How do you grip a surface where small greasy side chains sit among charged groups and exposed backbone? This site on a flavin-dependent reductase from Mycobacteroides poses that problem to a 73-residue minibinder. All structures and binding outcomes here are computed from modelled interfaces, and none is measured.

Target sequence: MPTSLDEYRRLRDTRVGVDRTRTLSFYRTLSSTVSIVSAMSEELGPLGLTVSAVSAVSAEPPLLSVCLAHESQTLRAAAESGRFAVHVLQAHQRGLATEFATSNTPRFRAHGFAHTFGAPVLTEAETWTVCDVVDTCGYGDRTLLIGHVIHTHEGTKGAPLVWHDSSFLPVTEHQERD

Starting binder: SRYKRFDDVSEADLRRIFRILVRFFKNRGLDPKNVDDETLQDMVRKFLRIRGINDDDFFRQFLRRFREFVRSQ

Computed backbone of the complex, before any changes:
């Protein structure tokens, strides 16, 4: 039993998270890199999906995470194959990000890809990694996919594509003058 | 901190993890049914270390159950 009023007040905190509207409002203040996650489906072939929830988790061992909808076909393909790729997009690739915002097999194949360490890697990508699936865990309305980084590639450097306030950040204000 | 002891792993979670582990082997050109015991143990230990699990008792129990899983496939 609590022995002081302050102890009692601490134990009595019954706040149940903020509502969905306030939650989404706060999430729009975050800025995130934009990536395409991809995996090979035996049934559907190469699948890809634009995501903004890729995070570095650990350097040793090299781990990253991706958040995906529970019913994502790309998530299922990654889990079934045990491999997936993450393509970190550059600002000039917003068109690519838009195309992959909804998963679609014909769309992936239209862009050209290489089979790379058991995952489909878009030939247009400058920066990408291939991961072993380590785990999948459900949290709320999303699944957290944990990857062990087994290969990385960094090509031509460029400005990152950034997602903020439910849109891509403007990238043309400097470049148009040069 | 997902799992502190082997007994904390549910049967559903264990089956899911074993399927991931089978893919871990196969993506490296190995078949867990047909690999020598030293390689089997080495791969399982590496797999668990990636997940932050280094406890020898956990390893032994996990490996025993994985062998059973592989035989039942």
């Amino acid at each position: 039993m609590p022995t002081s009023l302050d102890e009692y007040r601490r134990l009595r905190d019954t706040r149940v998270g903020v509502d969905r509207t306030r939650t989404l409002s706060f999430y729009r203040t975050l800025s995130s890199t934009v990536s395409i996650v991809s995996a090979m489906s035996e049934e559907l072939g190469p699948l890809g999906l634009t995501v903004s929830a890729v995070s570095a988790v650990s350097a040793e061992p090299p781990l990253l995470s991706v958040c995906l909808a529970h019913e994502s076909q790309t998530l299922r393909a990654a889990a079934e194959s045990g491999r997936f790729a993450v393509h970190v997009l550059q600002a000039h690739q917003r068109g690519l990000a838009t195309e992959f915002a909804t998963s679609n097999t014909p769309r992936f194949r239209a862009h050209g890809f290489a089979h790379t360490f058991g995952a489909p890697v878009l030939t247009e990508a400058e920066t990408w990694t291939v991961c072993d699936v380590v785990d999948t865990c459900g949290y709320g309305d999303r699944t957290l996919l944990i990857g062990h980084v087994i290969h990385t590639h960094e090509g031509t450097k460029g400005a990152p594509l950034v997602w903020h306030d439910s849109s891509f950040l403007p990238v043309t204000e400097h470049q148009e003058r040069d | 901190s997902r799992y502190k002891r082997f007994d904390d792993v549910s049967e559903a979670d264990l089956r899911r993890i074993f399927r991931i582990l089978v893919r871990f082997f196969k993506n490296r050109g190995l078949d867990p049914k047909n690999v020598d015991d030293e390689t089997l143990q080495d791969m399982v230990r590496k797999f668990l270390r990636i997940r932050g699990i280094n406890d020898d008792d956990f390893f032994r129990q996990f490996l025993r159950r994985f062998r059973e899983f592989v035989r039942s496939q």

Each mutant is made from, and compared with, the best design so far, called the incumbent. Changes always refer to the binder.

Is N27R, in helix 1, an improvement or a regression over the starting design?

Result: A predicted regression. Asparagine hydrogen-bonds to the backbone of target S81 and, through its own backbone, to target R83. Arginine still rests against R83 but loses both bonds and brings two positive charges together, which probably outweighs the packing gained elsewhere.

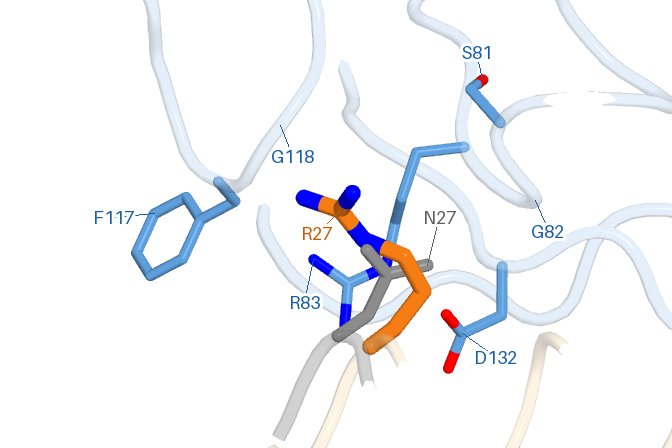
N27R near target S81, G82 and R83, with the old side chain gray, the new one orange and target residues blue. These views use one predicted model apiece and draw its polar contacts as dashes; the description keeps to bonds found in a majority of the models.

Should the pair F24N and I50N, in helices 1 and 2, be avoided?

Result: Yes, predicted binding drops sharply. In the incumbent, F24 grazes target D132 and I50 lies against target H148. The mutant cannot be placed reliably. Losing two hydrophobic side chains is a plausible cause, but their effects cannot be separated.

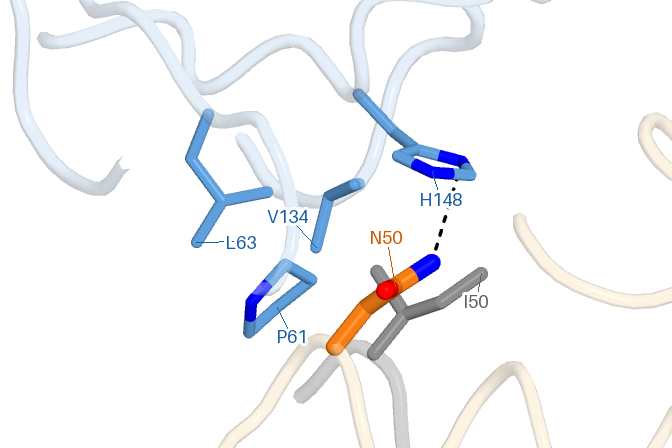
I50N beside target P61, L63, V134 and H148.

Is the N27E mutant a poorer binder than the incumbent?

Result: Yes, it is predicted to be far poorer. Glutamate might seem a natural partner for target R83, yet no dependable binding arrangement emerges. Since both charges fare badly here, asparagine's compact shape and hydrogen bonding probably matter more than charge pairing.

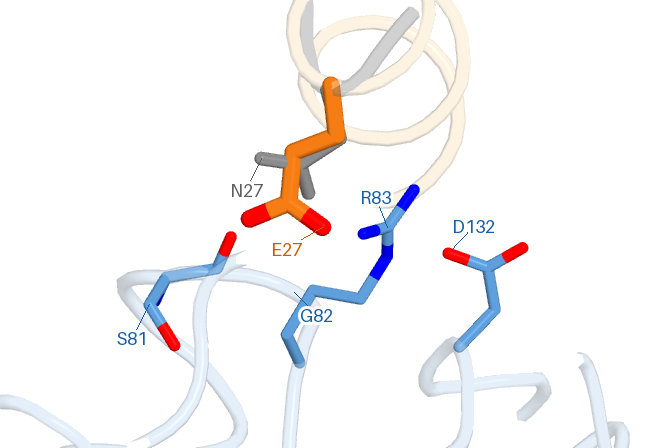
N27E laid onto the earlier design's pose, near target S81, R83 and D132.

How does I20R, in helix 1, look for binding?

Result: Poor; modelled binding deteriorates. Isoleucine covers target V133 and V134, whereas arginine forms a salt bridge with target D135 and a hydrogen bond to T136. These polar links apparently do not repay the lost hydrophobic contact.

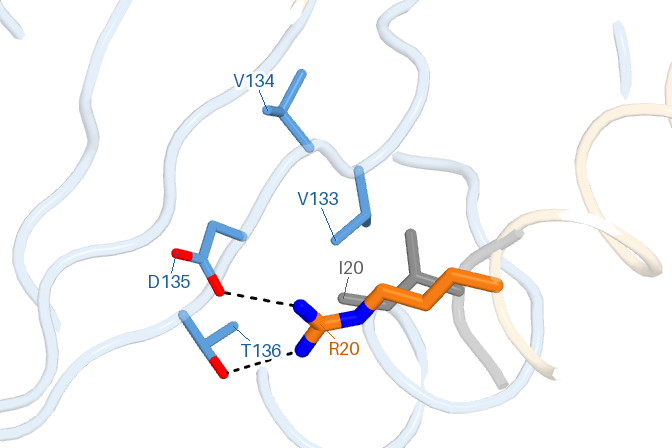
I20R beside target V133, V134, D135 and T136.

How would you characterise the impact of I20R together with F24N on the bound state?

Result: It is predicted to be destabilised. Helix 1 gives up the isoleucine on the target's valines and the phenylalanine near target D132. The new geometry is too uncertain to read, though the outcome is consistent with I20R alone.

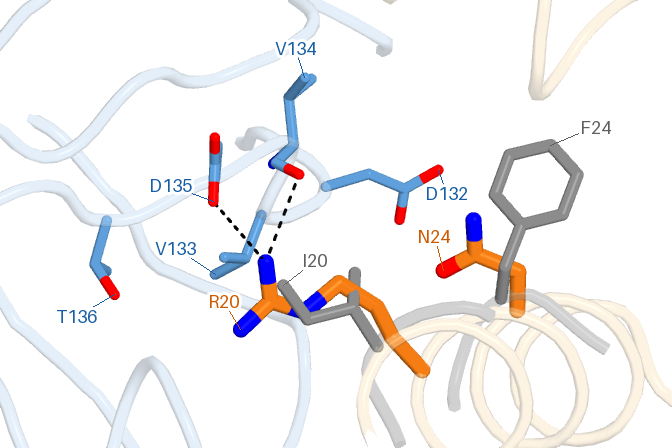
I20R and F24N along target residues D132 to T136.

Is R2Y, in the binder's opening loop, better, worse or the same for binding?

Result: About the same, by prediction. The salt bridge to target D135 disappears, and tyrosine finds no lasting partner. Binder I20, F24 and F47 pick up packing contacts, so the bridge may be either dispensable or compensated for.

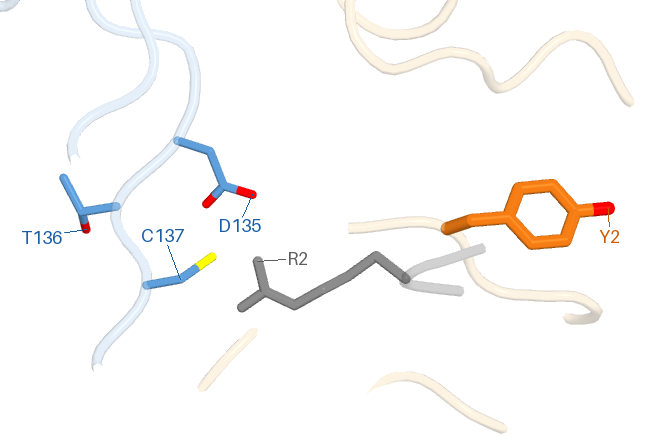
R2Y near target D135, T136 and C137.

Is R49Y, in helix 2, an improvement or a regression?

Result: A predicted improvement, and this mutant becomes the incumbent. Arginine has no stable target contact, while tyrosine hydrogen-bonds to target E60 and leans on P61. Binder I20 and F24 also gain packing against target D135 and D132, respectively. The benefit could come from these contacts or from removing the arginine.

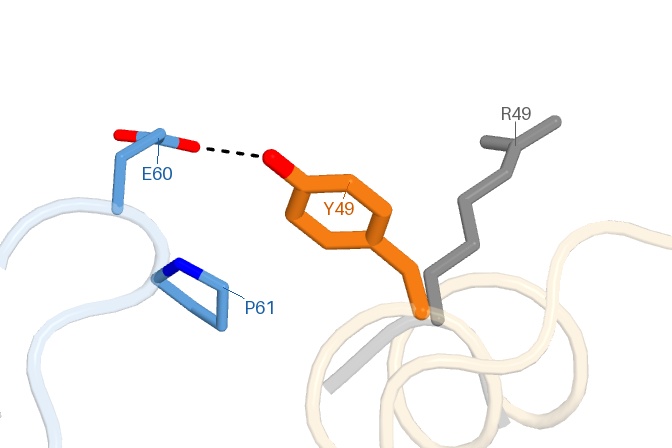
R49Y beside target E60 and P61.

Should F47D combined with I50M, both in helix 2, be avoided?

Result: Yes, computed binding drops. Methionine keeps isoleucine's contacts with target V134 and H148, but aspartate loses phenylalanine's hold on V134. Binder R51 also shifts its packing from target D135 to V134. Replacing a ring with an acid beside a valine looks costly, although neither change is tested alone.

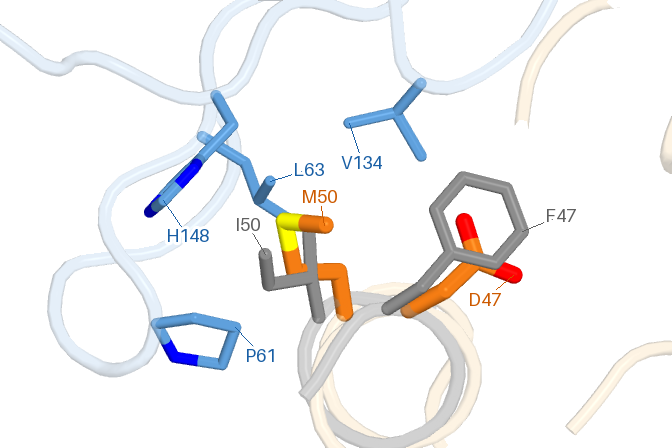
F47D and I50M near target L63, V134 and H148.

With Y49 in place, does N27R make a poorer binder?

Result: Yes, a much poorer one in the prediction. The incumbent's asparagine bonds to the backbone of target S81 and touches R83, while the mutant has no trustworthy pose. Losing that bond and crowding R83 with positive charge are again likely causes.

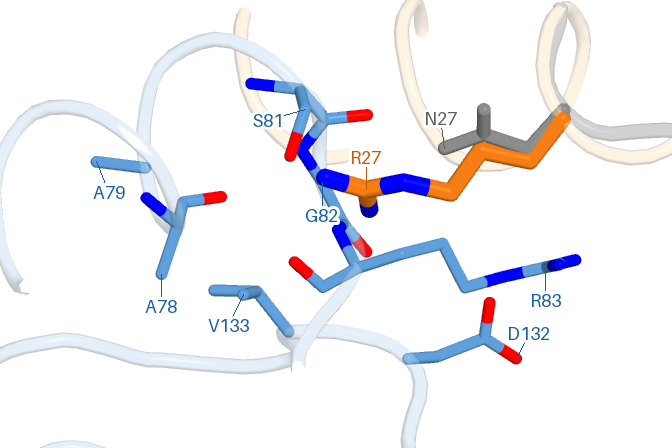
N27R laid onto the earlier design's pose, near target S81, G82 and R83.

How does R23Y, in helix 1, look for binding?

Result: Unremarkable, with predicted binding essentially unchanged. Both residues hydrogen-bond to the backbone of target E80 and touch S81. The ring adds packing against target E80 and G82 to no evident benefit, so R23 stays.

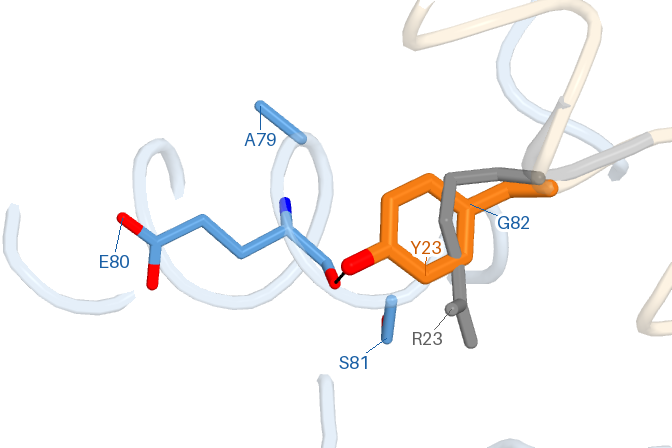
R23Y beside target A79, E80, S81 and G82.

What does R2K do to the bound state?

Result: The modelled complex is about as stable as before. In this incumbent, R2 only brushes target C137 and Y139, and lysine makes no persistent contact. As with tyrosine, little seems to depend on this loop position.

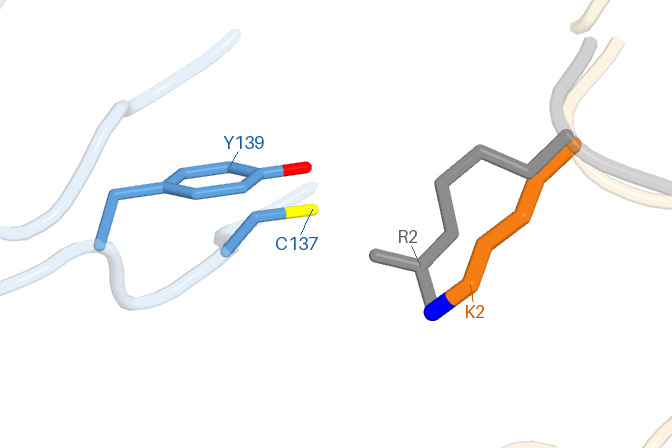
R2K near target C137 and Y139.

Is D13E, in helix 1, better, worse or the same as the incumbent?

Result: Better, by prediction, and E13 is carried forward. Neither acid makes a steady contact with the target in this comparison, so the contacts do not explain the gain.

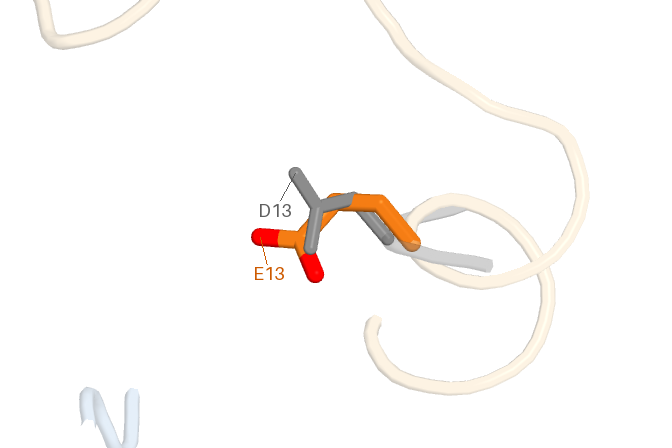
D13E, with no target residue close enough to be drawn.

Are R16K and R23N together, both in helix 1, an improvement or a regression?

Result: A predicted improvement, and both join the incumbent. Lysine keeps the salt bridge to target D135 and the bond to the T136 backbone, losing a second bond to T136. Asparagine gives up contact with target S81 but bonds to the backbone of A79 as well as E80. A short amide may suit this exposed helix end, though the credit belongs to the pair.

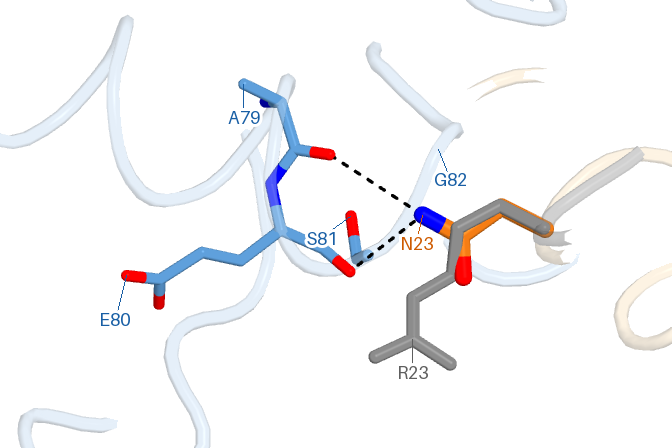
R23N beside target A79, E80, S81 and G82.

Should Y49A be avoided?

Result: Not necessarily; it is predicted to be neutral. Alanine loses both the bond to target E60 and the contact with P61. The earlier gain may therefore owe more to removing arginine than to adding tyrosine, or the intervening changes may make the ring dispensable. The incumbent keeps Y49.

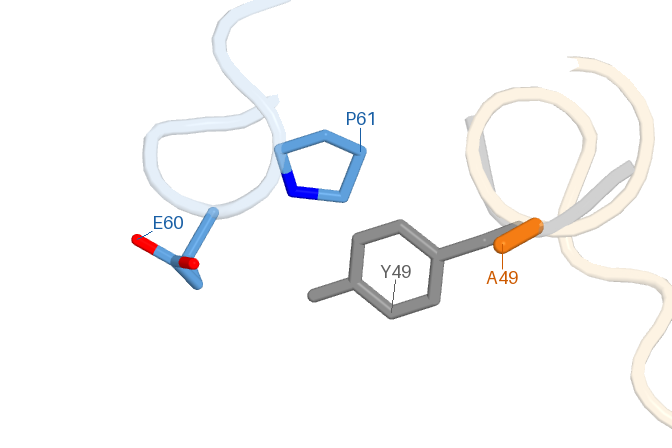
Y49A beside target E60 and P61.

Is the I20Y mutant a poorer binder than the incumbent?

Result: Yes, it is expected to be poorer. Isoleucine sits against target V134 and D135. Tyrosine touches target A79, V133 and D135 and hydrogen-bonds to T136, but leaves V134. Arginine here also loses that valine, suggesting that covering it matters more than adding polar bonds.

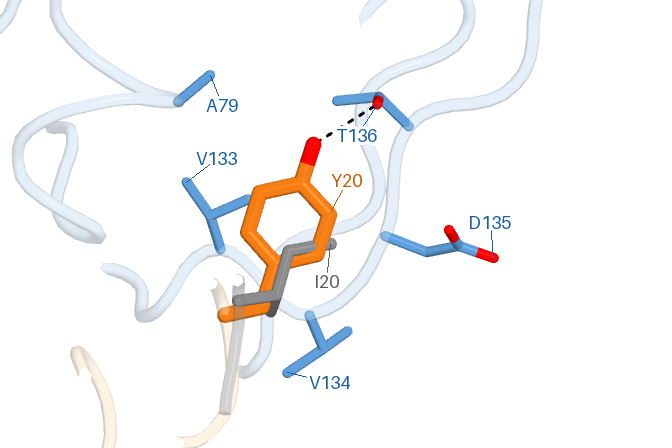
I20Y among target A79, V133, V134, D135 and T136.

How does I50T look for binding?

Result: Poor; predicted binding weakens. Threonine is branched like isoleucine but smaller and more polar. It keeps the contact with target H148 and loses V134, again pointing to the value of covering that valine.

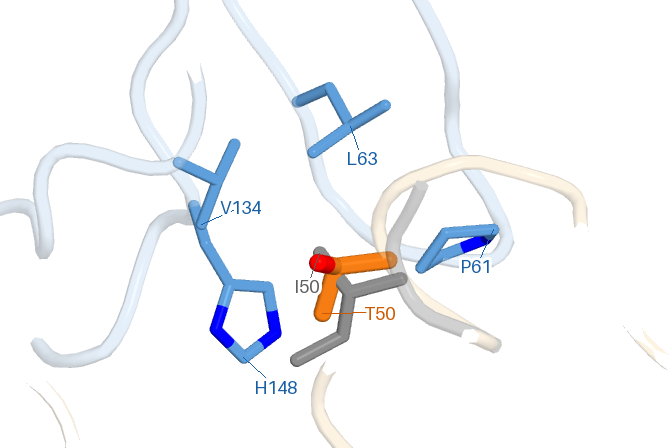
I50T beside target P61, L63, V134 and H148.

The best design overall carries D13E, R16K, R23N and R49Y. It is predicted to bind far better than the start, with a confidently modelled interface.

Final binder: SRYKRFDDVSEAELRKIFRILVNFFKNRGLDPKNVDDETLQDMVRKFLYIRGINDDDFFRQFLRRFREFVRSQ

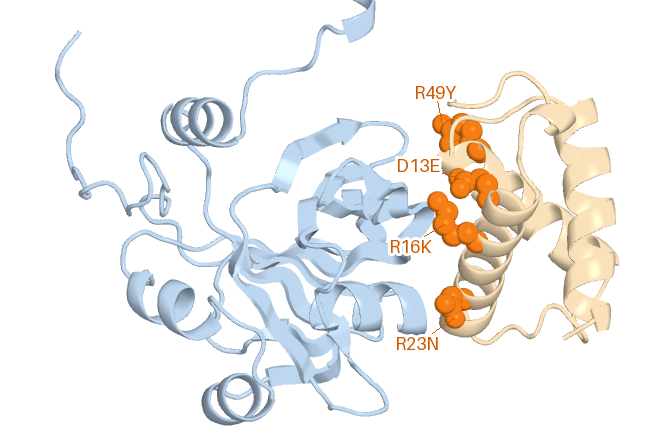
The whole final complex, with the target pale blue, the binder pale orange and side chains that differ from the start as orange spheres.

The predictions favor hydrophobic cover for target V134, supplied by binder I20 and I50 and probably F47. Beside that patch, they favor a small neutral amide at binder position 27 to bond with the target backbone. Position 23 reaches the backbone with several side chains, and the best design pairs asparagine there with lysine at 16, which bridges to target D135. Binder R28 and R51 add salt bridges to target D132 and D135, though their importance is untested.

Binder position 2 is tolerant, position 49 does about as well with alanine as with tyrosine, and glutamate is preferred to aspartate at 13 for reasons the contacts leave open. The predictions argue against either charge at 27, arginine or tyrosine at 20, and polar replacements that uncover target V134.